User: What surface of the Caenorhabditis elegans BET-1 bromodomain does this 89-residue minibinder cover?

Target: RHTNKLDYIMTTVLKEAGKHKHVWPFQKPVDAVALCIPLYHERVARPMDLKTIENRLKSTYYTCAQECIDDIETVFQNCYTFNGKEDDVTIMAQNVHEVIKKSLEQA

Starting binder: MKSIEELENEIIEKAKEEYPPGSSSFILIMMMLLSLADDDFGYFFGDDKEEGFERFEEFLSDDEFYRRFPEFRGYRKLFIAILRLKRKQ

The predicted pose of the binder on its target:
Amino acid sequence: RHTNKLDYIMTTVLKEAGKHKHVWPFQKPVDAVALCIPLYHERVARPMDLKTIENRLKSTYYTCAQECIDDIETVFQNCYTFNGKEDDVTIMAQNVHEVIKKSLEQA
Amino acid sequence: MKSIEELENEIIEKAKEEYPPGSSSFILIMMMLLSLADDDFGYFFGDDKEEGFERFEEFLSDDEFYRRFPEFRGYRKLFIAILRLKRKQ
């Protein structure tokens, strides 16, 4: 079941984040084979990405907004867990993560 | 004129030669390639494919991107070529 906050996340928060020029590393599930990172699934217990979240929103998977917010946080925490603090992908994640946090605060 | 598949393979071969597989630079190059290979990637950047392709081309044409992420400098023309071919599909 969709709620008003879940609708806001789908129509505004993720839509605005999707327009960010640094969003593209986070729009699809990590392909550990194609990226040659075979230890990824050992280090990242719960993979998550923005397309999976969008699909979950469209299929009414979430029962409340917090479940969706937790998935969103997982996208960025996975990046911070797997990559180095100064890696370019980490910096891109921080930028997109901050945009999403601000958009959620304005709900 | 090279096909999308030939351009994709050229990027993969170049990235494997230039960067250790699994390194930060290799990961980022491959993530861009995988994003461009997705048939619906444009919908994430806007309400329609044309808006998404336009924003991606502006992004890939921005000199500041290549100053900030120098690992992409040798891939600029290859990525733009793929984007333009996919835009015409």

Reply: It covers a largely hydrophobic patch of target loops and helices, including Trp24, Pro25, Leu35, Ile37, Val89 and Met92, bordered by lysines, Asp87 and Asp88. The binder's second helix supplies much of the contact. All structures and binding effects here are computed, not measured.

User: With the starting binder as the reference, what does Phe44Arg + Phe72Asp do?

Reply: This variant scores below the reference. Binder Arg44 hydrogen-bonds to the backbone of target Gln27 but approaches the target's positive Lys51, while Asp72 loses the old ring's packing on target Trp24. Either loop substitution could be responsible.

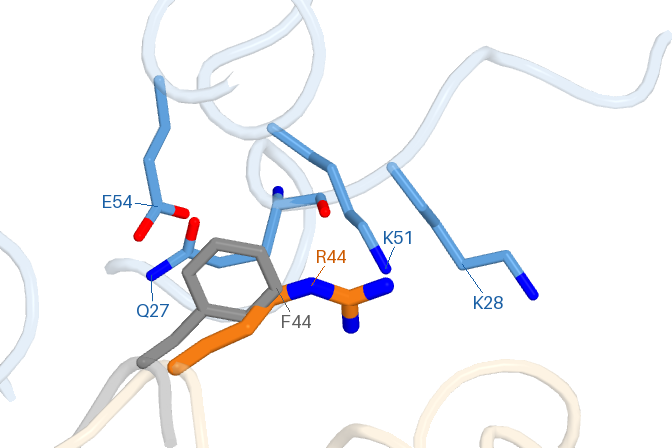
Phe44Arg near target Gln27 and Lys51, with the old side chain gray, the new one orange and target residues blue. Each close-up shows one of several predicted models, with close polar atoms joined by dashes; a bond that most other predictions lack is treated as absent in the text.

User: What about Gly22Asn + Met31Val + Ser35Ile + Glu51Gln?

Reply: It is predicted to be strongly deleterious. In the second helix, Val31 keeps methionine's target partners, Trp24, Pro25 and Leu35, but may fill the space less well. Binder Ile35 trades a hydrogen bond to target Trp24's backbone for packing.

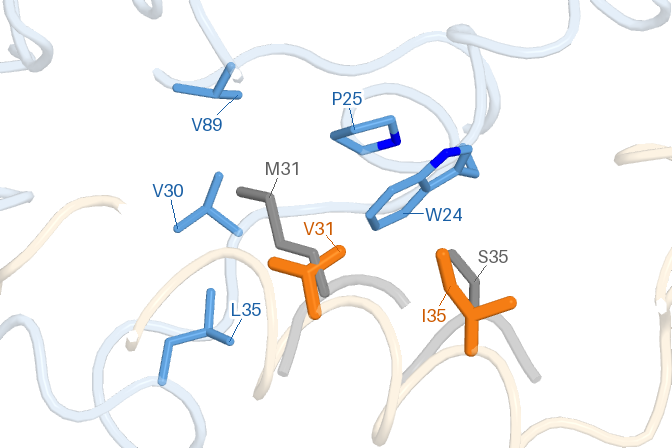
Met31Val and Ser35Ile beside target Trp24, Pro25 and Leu35.

User: And Met32Asp + Phe44Met + Phe59Ile + Phe72Val?

Reply: This scores far below the reference. Binder Met44 gains packing on target Leu14, Gln27 and Leu50, but Val72 loses target Trp24. Binder Asp32 hydrogen-bonds to that tryptophan, though putting a charge against the ring is probably costly.

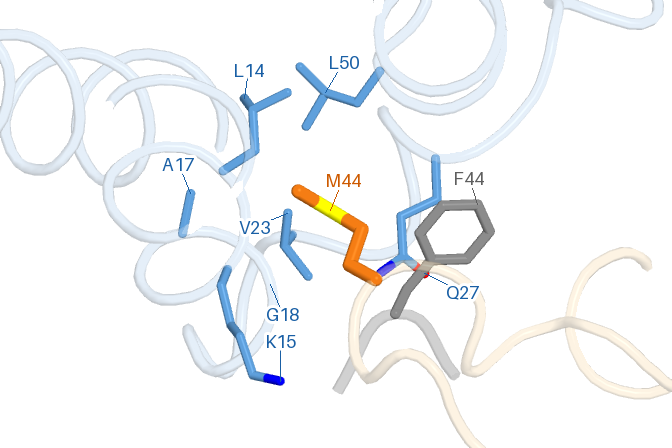
Phe44Met among target Leu14, Gln27 and Leu50.

User: How does Gly22Ile + Leu34Tyr fare?

Reply: It is computed to be very unfavorable, and no reliable pose emerges. Binder Gly22 originally grazes target Leu35 to Ile37, and Leu34 rests on target Ala34, so larger side chains may not fit.

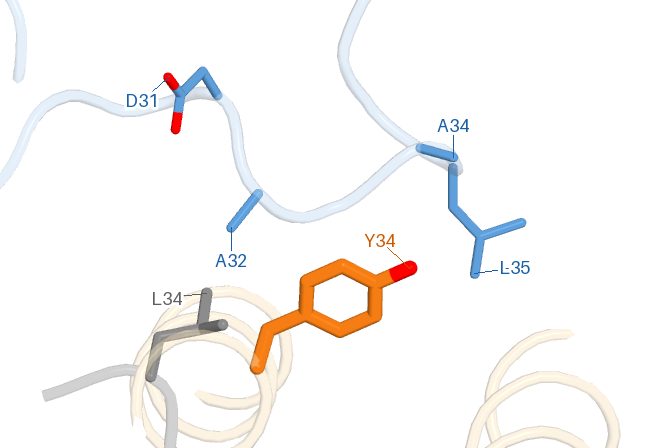
Leu34Tyr near target Ala34 and Leu35.

User: Pro21Met + Ser24Val + Phe26Glu + Phe44Gln?

Reply: The variant scores far below the reference. Binder Glu26 gives up phenylalanine's hydrophobic contact with target Leu35 and Cys36, a plausible cause. Binder Gln44, like its predecessor, only brushes the target.

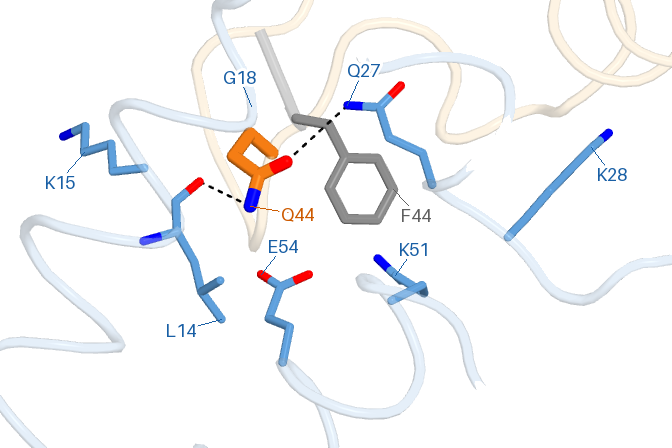
Phe44Gln near target Gly18 and Gln27.

User: What happens with Phe26Tyr + Asp40Asn + Phe59Ser + Phe72Ala?

Reply: It is predicted to be deleterious. Binder Tyr26 preserves the ring's contacts, but Asn40 loses a salt bridge to target Lys51, and the shortened side chains at 59 and 72 leave target Trp24.

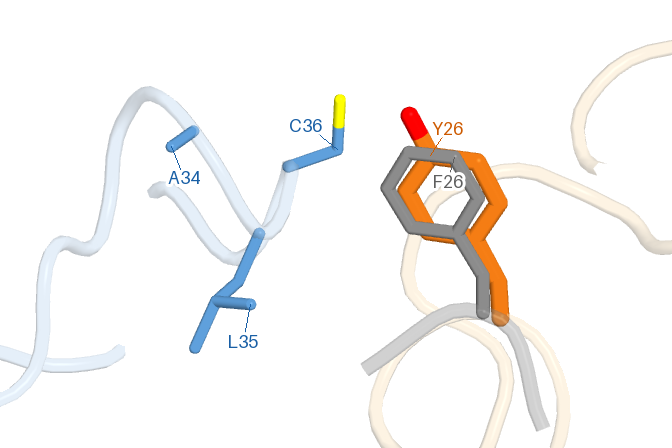
Phe26Tyr beside target Leu35 and Cys36.

User: And Gly22Lys + Ser24His + Phe44Arg + Arg55Gly?

Reply: These are computed to be highly unfavorable. The replaced residues only skim the target, and the variant cannot be placed with confidence, so contacts do not explain the drop.

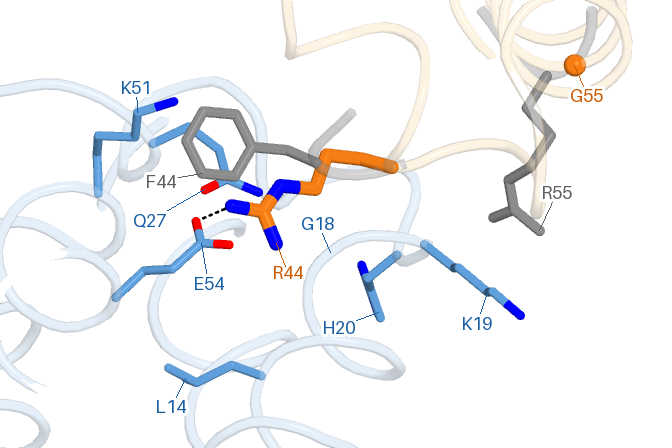
Phe44Arg and Arg55Gly near target Lys19, Gln27 and Lys51.

User: What about Met32Leu + Phe59Tyr?

Reply: The pair scores above the reference and carries forward. Binder Leu32 stays against target Trp24. In the third helix, Tyr59 shifts its packing from target Trp24 to His22 and hydrogen-bonds to target Lys21's backbone. The added hydroxyl may help, but neither substitution is tested alone.

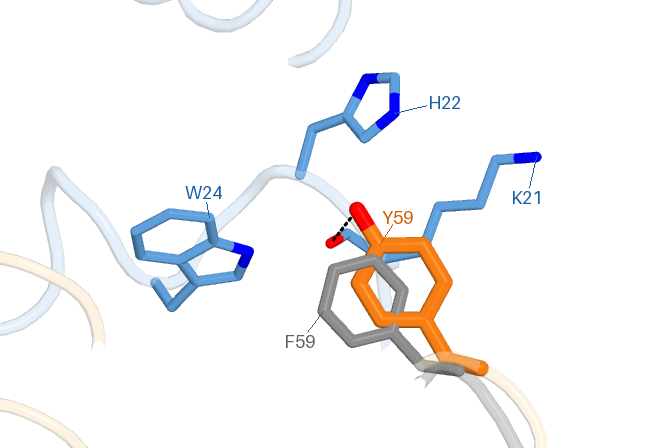
Phe59Tyr beside target Lys21, His22 and Trp24.

User: From there, Ser24Asp + Phe26Tyr + Leu36Ile + Ser61Asp?

Reply: This is predicted to be deleterious. Binder Asp24 puts a negative charge where serine touches target Asp87, suggesting repulsion. Binder Leu28 also loses target Val89 and Met92, while positions 36 and 61 make no lasting contact.

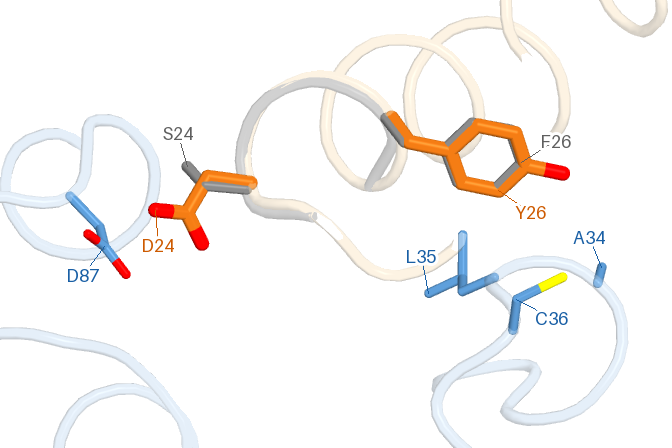
Phe26Tyr and Ser24Asp near target Leu35, Cys36 and Asp87.

User: How about Phe44Lys + Phe45Ala?

Reply: It is predicted to be neutral, so the reference stays. The binder loop sheds aromatic packing around target Gln27, while Lys44 forms a salt bridge with target Glu54 but sits near target Lys51. Gains and losses may cancel.

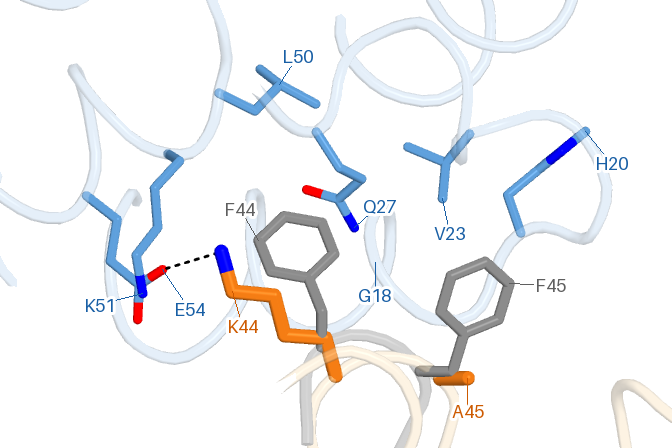
Phe44Lys and Phe45Ala near target Gln27, Lys51 and Glu54.

User: Leu32Phe + Gly46Asp + Lys49Glu + Phe56Leu?

Reply: That scores below the reference. Binder Phe32 still meets target Trp24, but Leu56 no longer does, and binder Asp47 loses its salt bridge with target Lys19. The fit around the tryptophan may suffer.

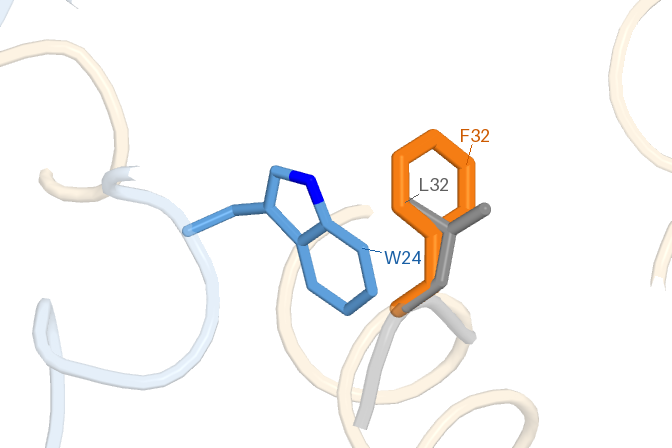
Leu32Phe against target Trp24.

User: What does Gly22Phe + Met31Phe do?

Reply: It is computed to be very unfavorable, with no trustworthy bound arrangement. Flexible binder Met31 lies against target Trp24, Pro25 and Leu35, where a rigid ring may clash. Losing the loop glycine could also matter.

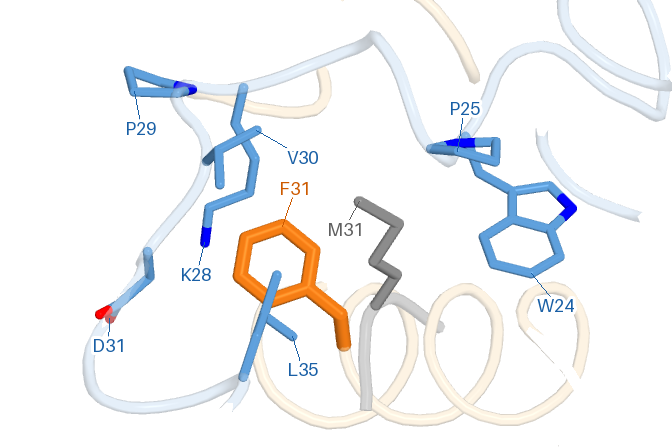
Met31Phe laid onto the reference pose near target Trp24, Pro25 and Leu35.

User: And Ile27Glu + Leu28Ala + Phe41Ile + Phe69Ala?

Reply: The variant scores far below the reference, and its placement is uncertain. In the reference, binder Ile27 covers target Ile37, while binder Leu28 and Phe69 both reach target Met92. Adding charge and removing bulk probably dismantles this hydrophobic packing.

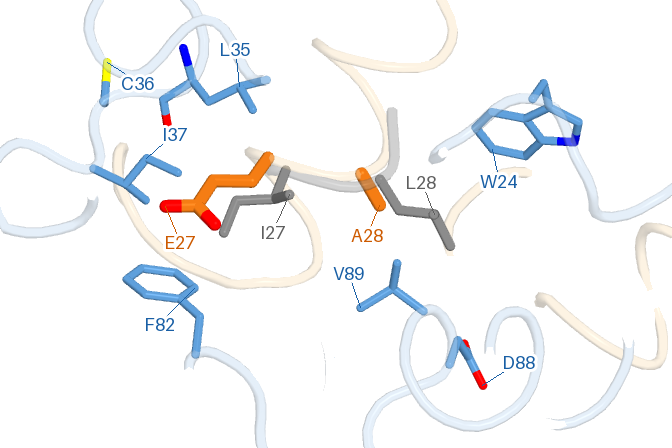
Leu28Ala and Ile27Glu laid onto the reference pose near target Trp24, Ile37 and Val89.

User: What about Leu32Phe + Tyr59Phe?

Reply: This is computed to be unfavorable. Without the hydroxyl, binder Phe59 loses the hydrogen bond to target Lys21's backbone. Both new rings touch target Trp24 while binder Ser35 and Phe56 lose it, which suggests crowding.

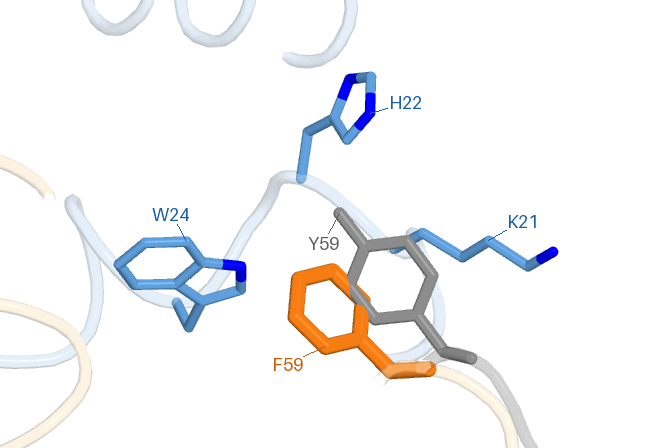
Tyr59Phe beside target Lys21, His22 and Trp24.

User: Tyr59Asp + Glu71Arg?

Reply: It scores level with the reference and is not kept. Binder Asp59 hardly reaches target Lys21, but Arg71 turns a like-charge encounter with target Asp88 into a salt bridge, possibly offsetting the lost tyrosine.

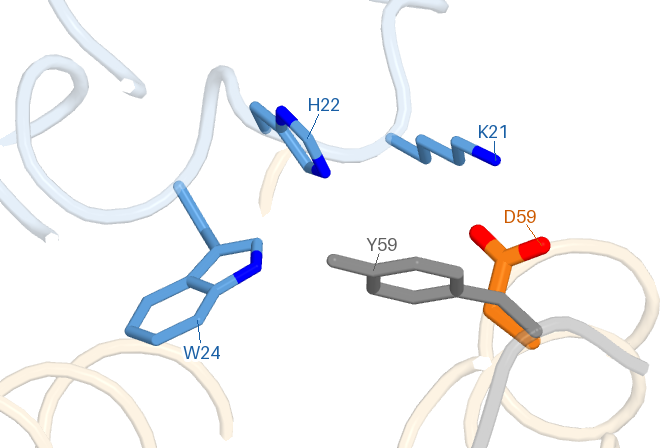
Tyr59Asp near target Lys21 and His22.

User: How does Leu28Ile + Ser35Ala + Arg68Gln + Glu71Pro fare?

Reply: It is predicted to be beneficial and becomes the reference. Binder Ile28 retains target Trp24, Val89 and Met92, and Ala35 packs against target Trp24 in place of serine's hydrogen bond. Binder Pro71 removes a negative charge beside target Asp88, while Gln68 stays peripheral. Better fit and less repulsion may both contribute, even though binder Tyr59 loses its bond to target Lys21.

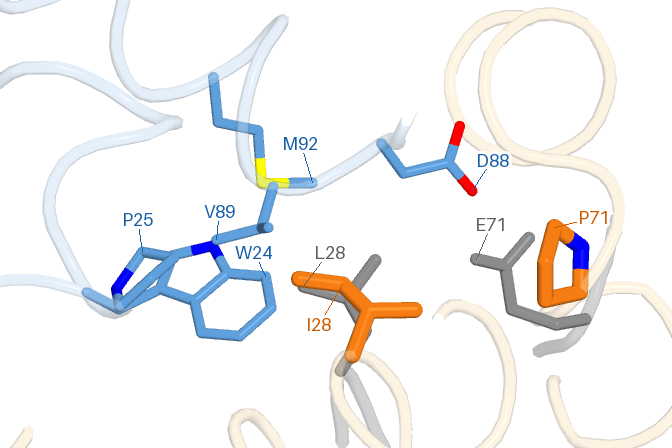
Leu28Ile and Glu71Pro near target Trp24, Asp88, Val89 and Met92.

User: And Ile28Leu + Met31Gln + Leu32Phe + Gln68Arg?

Reply: This is predicted to be strongly deleterious. Binder Leu28 loses target Val89 and Met92, and Gln31 brings a polar amide to a hydrophobic site, also losing Val89. A salt bridge from binder Arg68 to target Asp88 apparently cannot compensate.

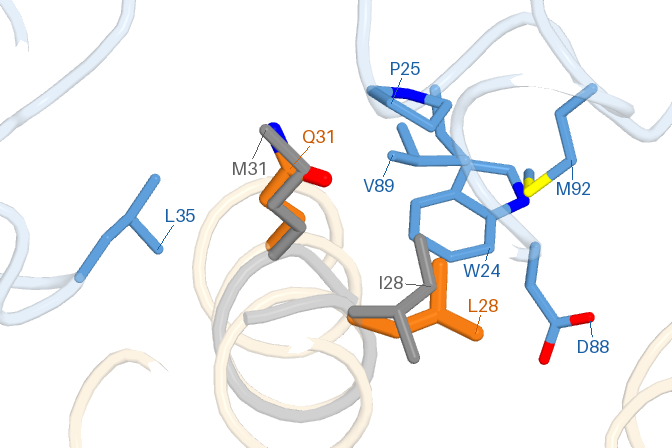
Met31Gln and Ile28Leu among target Trp24, Leu35, Val89 and Met92.

User: What about Ile28Leu + Phe44Lys?

Reply: The pair scores below the reference. Binder Leu28 again loses target Val89 and Met92, while Lys44 exchanges packing on target Gln27 for a salt bridge with target Glu54. Since Lys44 also appears in a neutral variant, losing isoleucine's shape is the likelier cause.

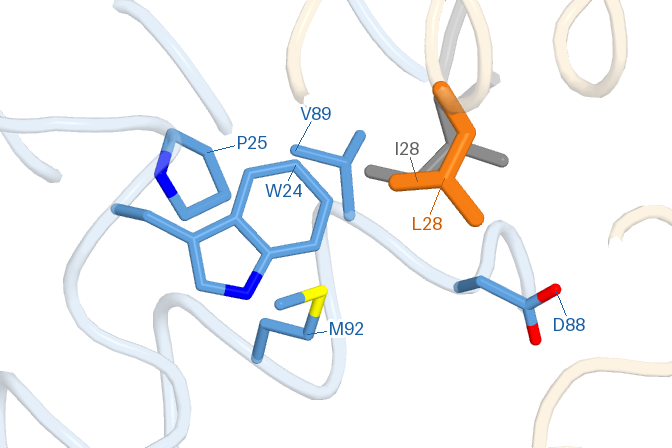
Ile28Leu near target Trp24, Val89 and Met92.

User: Which design scores best overall?

Reply: The one carrying Leu28Ile + Met32Leu + Ser35Ala + Phe59Tyr + Arg68Gln + Glu71Pro. It scores above the start, and its interface is predicted with confidence.

Final binder: MKSIEELENEIIEKAKEEYPPGSSSFIIIMMLLLALADDDFGYFFGDDKEEGFERFEEYLSDDEFYRQFPPFRGYRKLFIAILRLKRKQ

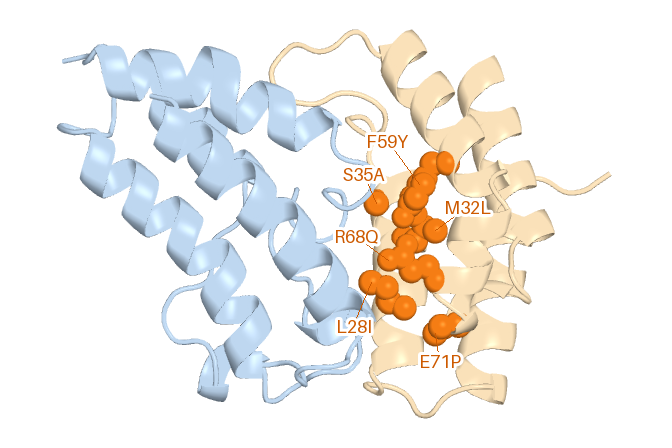
The final complex, with the target pale blue, the binder pale orange and side chains that differ from the start as orange spheres.

User: What does this target want from a binder?

Reply: The predictions favor a fitted hydrophobic enclosure for target Trp24: aliphatic side chains at binder positions 28, 31 and 32, a small one at 35, and aromatic rings at 56 and 72. Binder Ile28 and Phe69 extend this to target Met92, while binder Phe26 and Ile27 cover target Leu35 to Ile37. At the rim, the favored design sets Tyr59 against target Lys21 and His22, places binder Asp38 and Asp40 by target lysines, and has no acid at 71.

The predictions disfavor variants that replace binder Gly22 or Met31, shrink Phe72, put phenylalanine at 32, or bring acids onto the hydrophobic patch or beside target Asp87. Because the substitutions come in groups, each single-position preference remains an inference.